Designing a minibinder against a Seonamhaeicola domain protein

How does a small protein hold on to the edge of a β-sheet? An exposed strand offers backbone hydrogen bonds, but water satisfies those too, so a binder must also suit the greasy and charged side chains around them. That was the problem posed by this target, a carboxypeptidase-like regulatory domain-containing protein from Seonamhaeicola, or possibly one domain of it.

The target sequence: MKTIKLLLLLFFVGNSYLHAQKITGKVSSSKKGLHAVKVYLKGTAKESTTDKSGLFTIENVEPGTYTIVASYDGYKNVEKEITVEGHVTIIRLVLKEDES

The starting binder, 84 residues long: SNFDDFEEAAIEYMFEMVEEVEGLDPEEDIQVNLSPEEYQLLITIVFIERFLEENDEDDEELKETLEELKQELYIELAAKIKPQ

Every structure described here, and every gain, loss or tie, was a computational estimate and not a measurement.

In the starting model, binder residues 30 to 34 formed a strand that paired with the target between His87 and Arg92. The binder's first helix lay across the neighbouring sheet, and the loop between helix and strand reached the target's Ser30, Lys31 and Arg92. Each trial altered the best binder so far, which we will call the incumbent.

Trial 1. What Leu34Tyr and Phe47Met together produced was much weaker predicted binding. Leu34, in the binder's strand, had made backbone hydrogen bonds with the target's His87 and Val88. Tyrosine kept the Val88 bond and touched Ile90, but lost the bond to His87. The salt bridge from binder Glu19 to target Arg92 also disappeared. Position 47, in the second helix, had no steady target contact either way. The bulkier tyrosine may have disturbed the pairing, although losing Phe47 could also have unsettled the binder's fold.

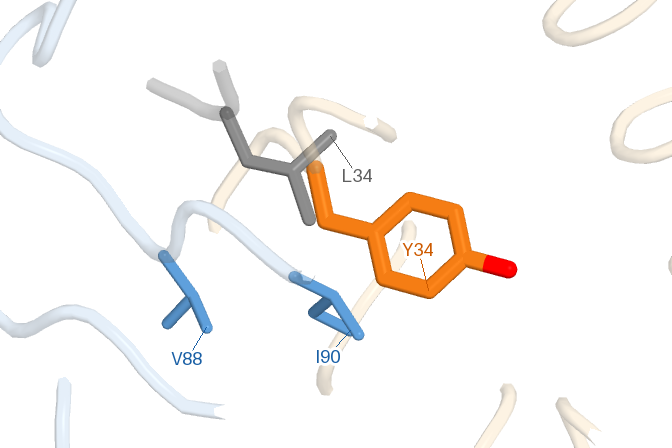
Leu34Tyr beside the target's Val88 and Ile90, with the old side chain in gray, the new one in orange and target residues in blue. Only one of the repeated predictions is pictured each time, with dashes for its possible hydrogen bonds; some don't hold up in repeat predictions, and the text doesn't count them.

Trial 2. With Asp4Leu, predicted binding held steady against the incumbent. Neither residue, in the binder's opening loop, made lasting contact with the target, so the new greasy side chain apparently had nothing to bury itself against. The starting design stayed.

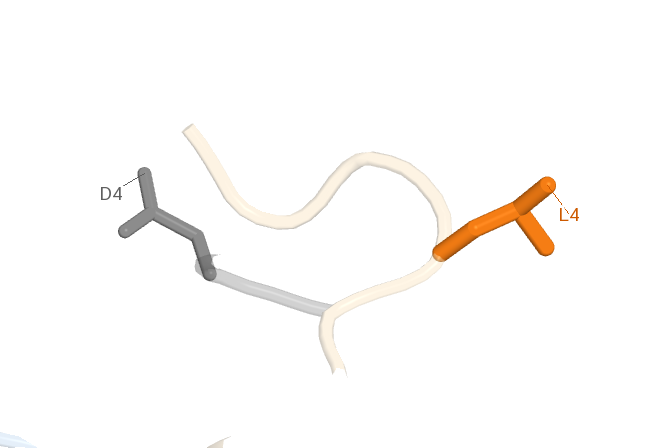
Asp4Leu, with no target residue near enough to draw.

Trial 3. Modelled binding by the Pro26Ile and Phe51Met variant resembled that of the incumbent. Like proline, isoleucine at loop position 26 leaned on the target's Lys31 and hydrogen-bonded through its backbone to Arg92, which suggested that the ring was dispensable. Met51, in the second helix, gained a contact with target Leu6, to no evident benefit. Neither change was kept.

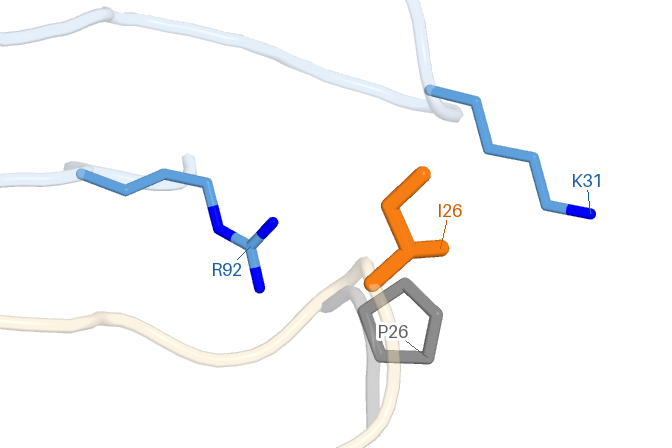
Pro26Ile with the target's Lys31 and Arg92.

Trial 4. Computationally, the binder carrying Met14Trp and Phe15Trp bound far less well than the incumbent. Both positions lay in the first helix. Residue 14 touched the target's Ile90 before and after. Phe15 had rested against Lys26, Ile90, Ile91 and Arg92, and tryptophan added Gly25 and Leu55. However, binder Glu12 lost its salt bridge to target Lys26, and binder Glu8 left Leu55. The large indole rings plausibly shifted the helix, though we cannot say which mattered more.

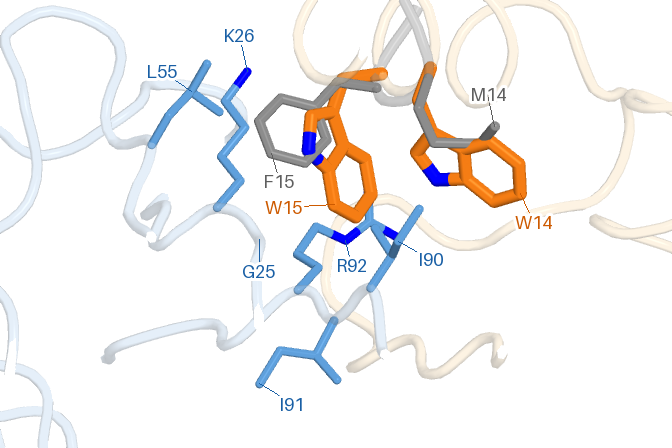
Met14Trp and Phe15Trp among the target's Gly25, Lys26, Leu55, Ile90, Ile91 and Arg92.

Trial 5. When Ile43Met was modelled, the complex was stabilized. Isoleucine, in the second helix, had made no steady contact, whereas methionine reached Phe12 in the target's hydrophobic N-terminal stretch. Its longer, flexible side chain suits an aromatic face, and that may explain the gain, even though binder Phe3 let go of target Tyr17. This variant became the incumbent.

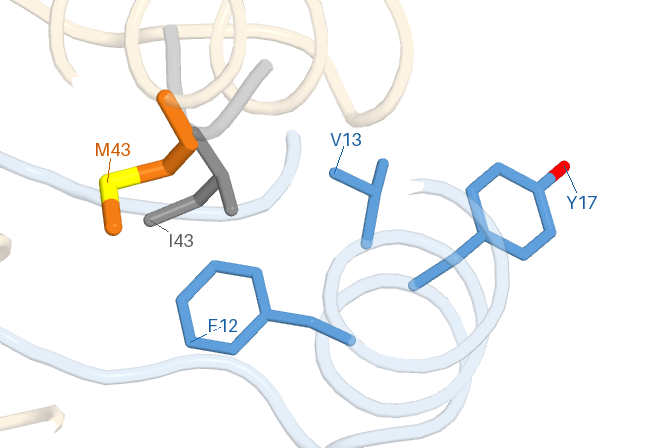
Ile43Met near the target's Phe12, Val13 and Tyr17.

Trial 6. The variant with Asn2Met and Gln31Val was predicted to bind better than the incumbent. Gln31, in the binder's strand, had touched the target's Ile82 and hydrogen-bonded to the backbone of Thr83. Valine gave up that bond and nestled against Lys80, Ile82 and Ile91. Elsewhere, binder Asp29 met target Leu93, binder Val32 met Ile90, and binder Gln84 took up a bond to the Thr83 backbone. Valine favors strands and suits hydrophobic neighbours, so it was the likelier cause, as loop residue 2 had no steady contact in either form. The pair was never separated, however, and both joined Met43 in the new incumbent.

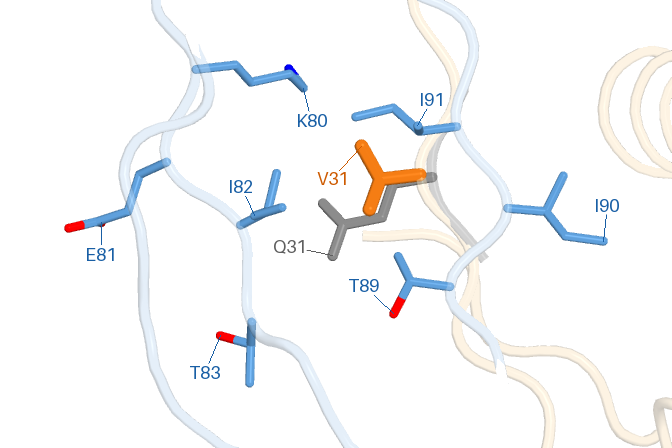
Gln31Val with target residues including Lys80, Ile82, Thr83 and Ile91.

Trial 7. Glu7Leu with Pro36Ala left predicted binding unaltered. Glu7, in the first helix, had formed a salt bridge with the target's Lys22 and a hydrogen bond with Thr24, while leucine only grazed Thr24 and Thr57. In the second helix, Ala36 kept proline's contact with target His87 and added Tyr17. The polar bonds may have been worth little, as exposed ones often are, or the changes may have offset each other. The incumbent stayed.

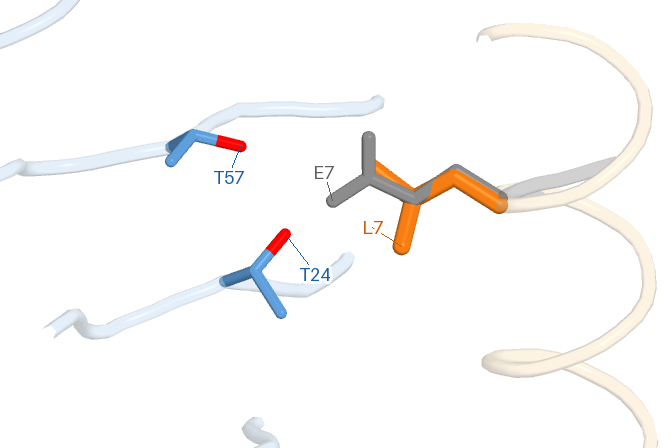
Glu7Leu beside the target's Thr24 and Thr57.

Trial 8. For Tyr39Phe, computed binding stayed level with the incumbent. Either ring, projecting from the second helix, lay against the target's His87 and Val88. The hydroxyl therefore seemed to contribute little, but removing it gained nothing, and tyrosine remained.

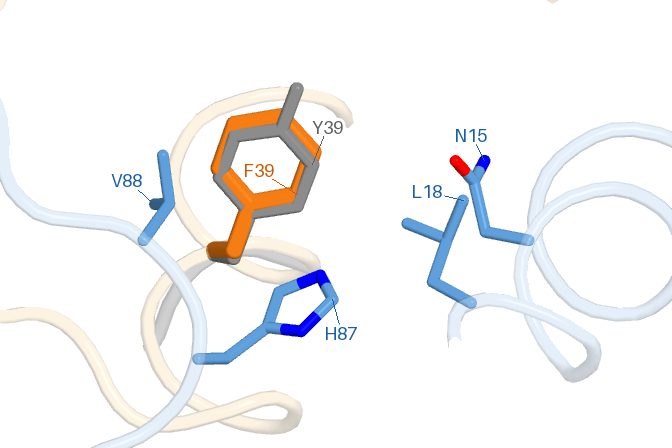
Tyr39Phe near the target's Asn15, Leu18, His87 and Val88.

Trial 9. Predicted binding by the Pro36Ala variant was much like the incumbent's. Alanine preserved the contact with target His87. Nearby, binder Asn33 gained a hydrogen bond to the backbone of target Glu85, and binder Leu34 settled against Val88, without improving the result. Since this change was neutral alone, Glu7Leu had probably been near neutral too. Proline stayed.

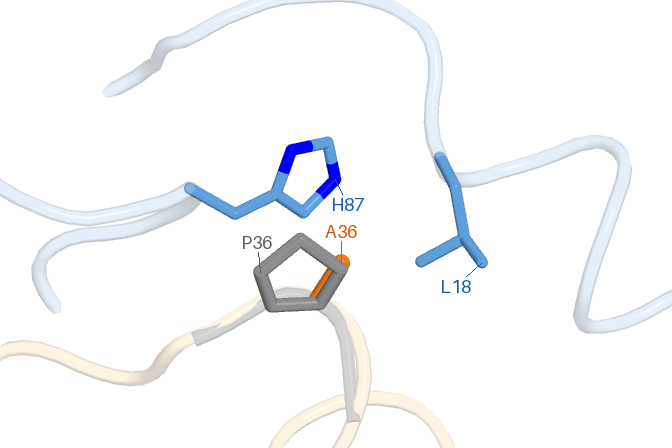
Pro36Ala with the target's Leu18 and His87.

Trial 10. In the calculation, the binder carrying Glu8Asp bound comparably to the incumbent. The shorter acid, in the first helix, still reached the target's Leu55, which binder Ile11 now touched as well. Side-chain length seemed unimportant here, and the change was not adopted.

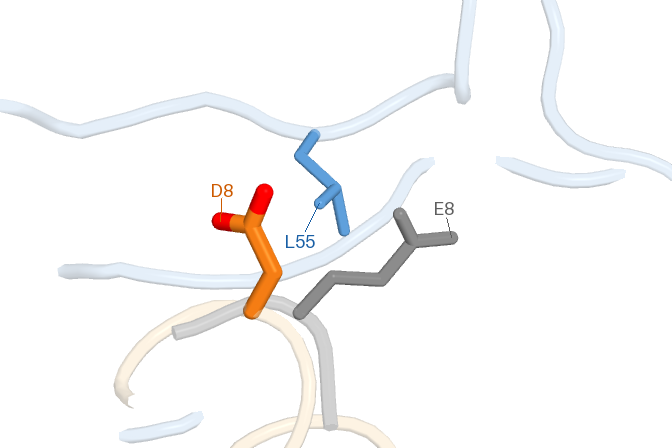
Glu8Asp against the target's Leu55.

Trial 11. When Asp4Leu and Pro36Ala were modelled together, the complex was essentially unaffected. Residue 4 again stayed clear of the target, and residue 36 still met its His87. New contacts from binder Met2 to target Phe12 and from binder Ile11 to Ile90 brought no advantage. Two individually neutral changes remained neutral in combination, and were set aside.

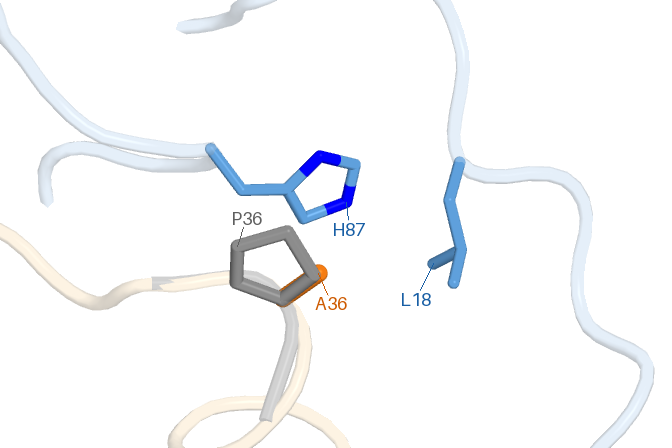
Pro36Ala beside the target's Leu18 and His87.

Trial 12. The Ala9Tyr variant was expected to bind about as well as the incumbent. Although position 9 belonged to the first helix, neither alanine nor the much larger tyrosine engaged the target. The ring presumably pointed away from the interface, and it was not kept.

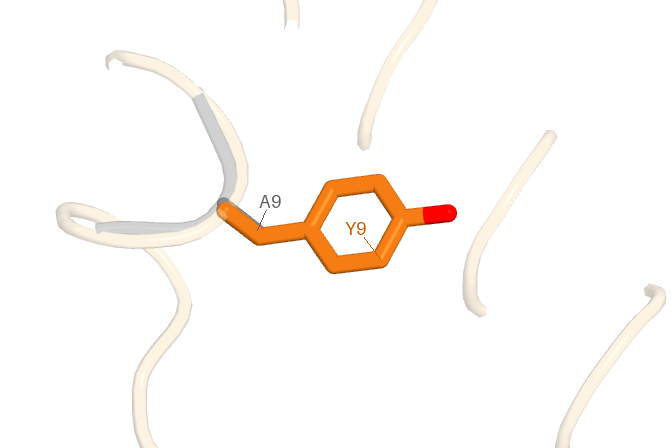
Ala9Tyr, with no target residue within drawing range.

Trial 13. Phe15Met combined with Leu34Tyr produced far weaker predicted binding. Met15 still reached the target's Lys26 and Arg92 but lost Ile90 and Ile91, and binder Val32 also came away from Ile90. Tyr34 kept leucine's contact with Ile90 and its backbone bonds to His87 and Val88, so the broken bond of trial 1 could not explain both setbacks. Poorer hydrophobic cover from residue 15 was one plausible cause and crowding by tyrosine another, but neither change was tested alone.

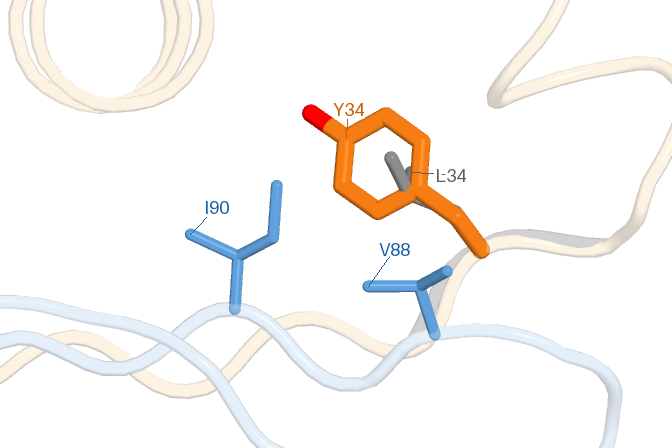
Leu34Tyr next to the target's Val88 and Ile90.

Trial 14. With Pro36Ala and Tyr74Lys, modelled binding held level. Alanine once more touched target His87, while position 74, in the third helix, was out of contact as either residue. Binder Phe6 gained target Val13, and binder Tyr39 and Met43 gained Tyr17. Evidently, extra contact with the target's N-terminal stretch did not guarantee an improvement, and the incumbent stood.

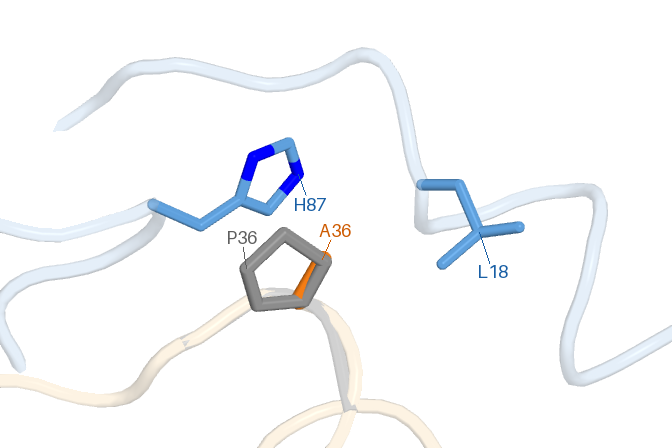
Pro36Ala near the target's Leu18 and His87.

Trial 15. Computed binding by the Glu8Met variant matched that of the incumbent. Methionine lay against the target's Leu55, just as glutamate had. A hydrophobic partner might seem better for leucine, but glutamate, aspartate and methionine all served alike, which suggested a peripheral, partly exposed contact. Glutamate remained.

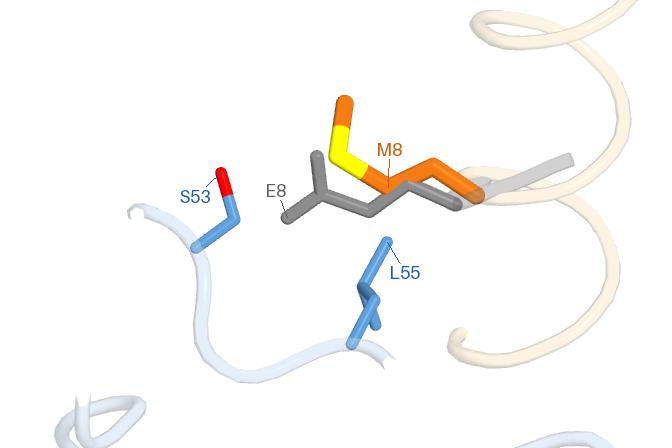
Glu8Met with the target's Ser53 and Leu55.

Trial 16. Computationally, the binder carrying Val32Tyr bound much more poorly than the incumbent. Val32, in the middle of the binder's strand, had both paired with the backbone of target Ile90 and pressed against that residue. Tyrosine retained the hydrogen bonding but lost the close packing, and binder Gln84 came off target Thr83. As a lone change, this was the clearest sign that backbone pairing was not enough. The ring was probably too large for the space that valine filled.

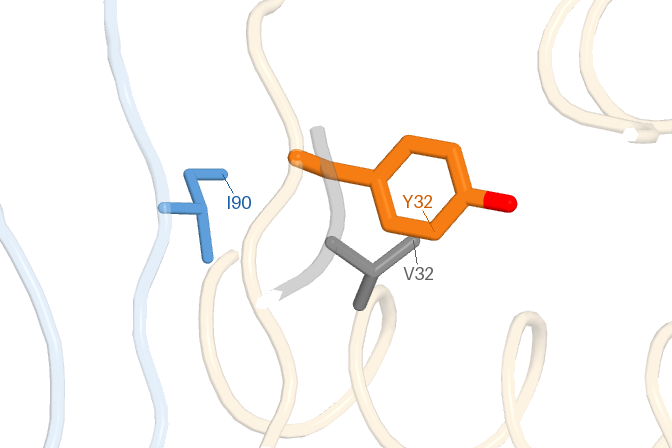
Val32Tyr opposite the target's Ile90.

Trial 17. Modelling Phe3Tyr with Glu37Thr left the complex about as stable as before. Neither position 3, in the opening loop, nor position 37, in the second helix, held a steady target contact before or after. Binder Ile11 picked up target Ile90, again without benefit, and both changes were dropped.

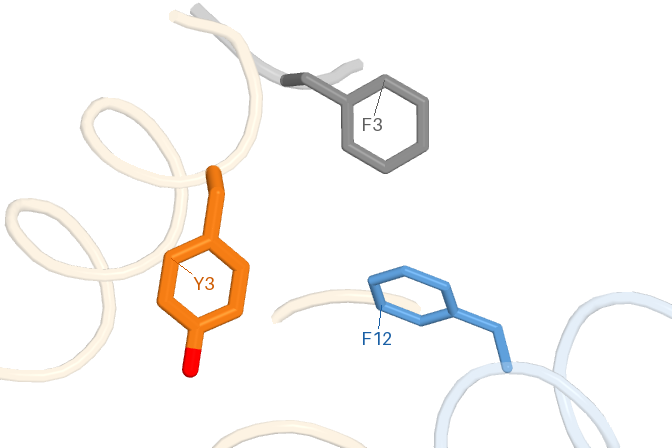
Phe3Tyr near the target's Phe12.

Trial 18. The variant with Glu8Asp and Ser35Thr was predicted to bind about equally to the incumbent. Asp8 kept the contact with target Leu55. Ser35, in the loop after the strand, had only brushed target His87, and threonine made no lasting contact. Binder Asp29 and Gln84 lost their packing with target Leu93 and Thr83 respectively, so those contacts seemed minor. The incumbent was retained.

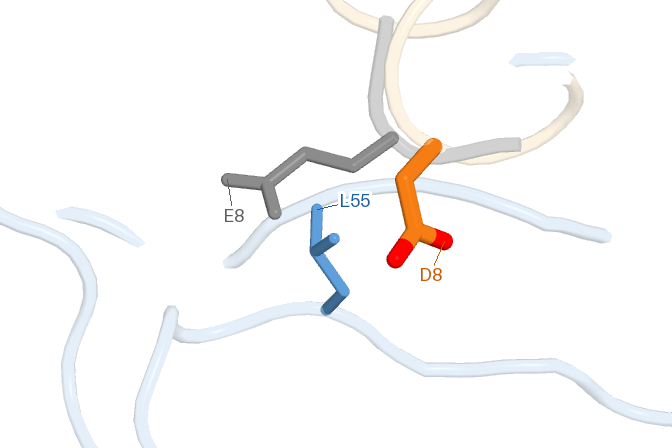
Glu8Asp beside the target's Leu55.

Trial 19. What Glu12Ala and Gln84Glu produced was weaker predicted binding. Alanine in the first helix could not replace Glu12's salt bridge to the target's Lys26. At the binder's C-terminus, glutamate lost Gln84's contact with target Thr83, including the backbone hydrogen bond, and binder Val32 slipped off Ile90. A carboxylate cannot donate a hydrogen bond as an amide can, so either change could have been costly. Both were rejected.

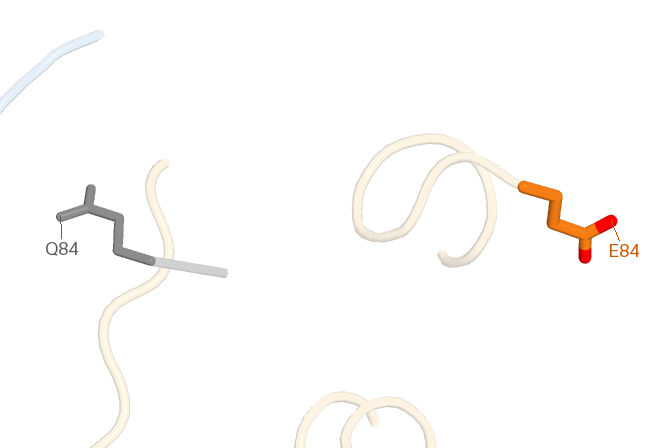
Gln84Glu, with no target residue close enough to show.

The best design overall was therefore the one from trial 6, carrying Asn2Met, Gln31Val and Ile43Met. It was predicted to bind better than the start, and its interface was modelled with confidence. The contact between Met43 and target Phe12 was not among its steady ones, so the explanation for that gain remained tentative.

The final sequence: SMFDDFEEAAIEYMFEMVEEVEGLDPEEDIVVNLSPEEYQLLMTIVFIERFLEENDEDDEELKETLEELKQELYIELAAKIKPQ

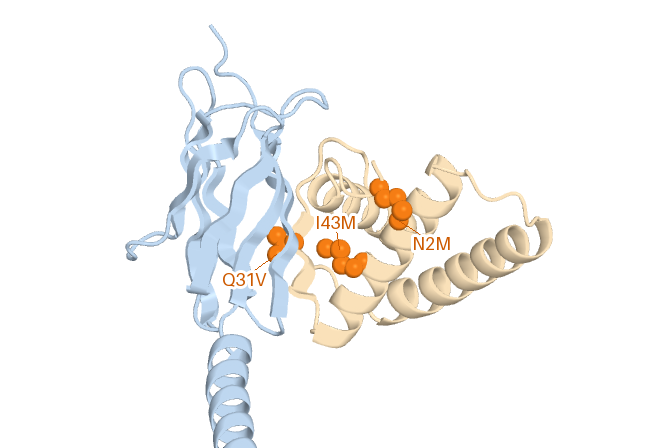
The final complex, with the target in pale blue, the binder in pale orange and the side chains that differ from the start as orange spheres.

So what did this target want? The predictions favored a binder strand paired with the target's edge from His87 to Arg92 and lined with modest aliphatic side chains: Val31 against Lys80, Ile82 and Ile91, with Val32 and Leu34 against Ile90. From the first helix, they favored keeping Met14 and Phe15 over the same hydrophobic patch, flanked by Glu12 and Glu19 facing the target's Lys26 and Arg92. They also supported methionine at binder position 43 and, less certainly, an amide at 84 to meet target Thr83. Binder positions 4, 8, 9, 36 and 39 tolerated the replacements tried, without gain. What the predictions chiefly disfavored was extra bulk around target Ile90: tyrosine at 32 most directly and, on the evidence of paired changes only, tyrosine at 34 and tryptophan at 14 and 15.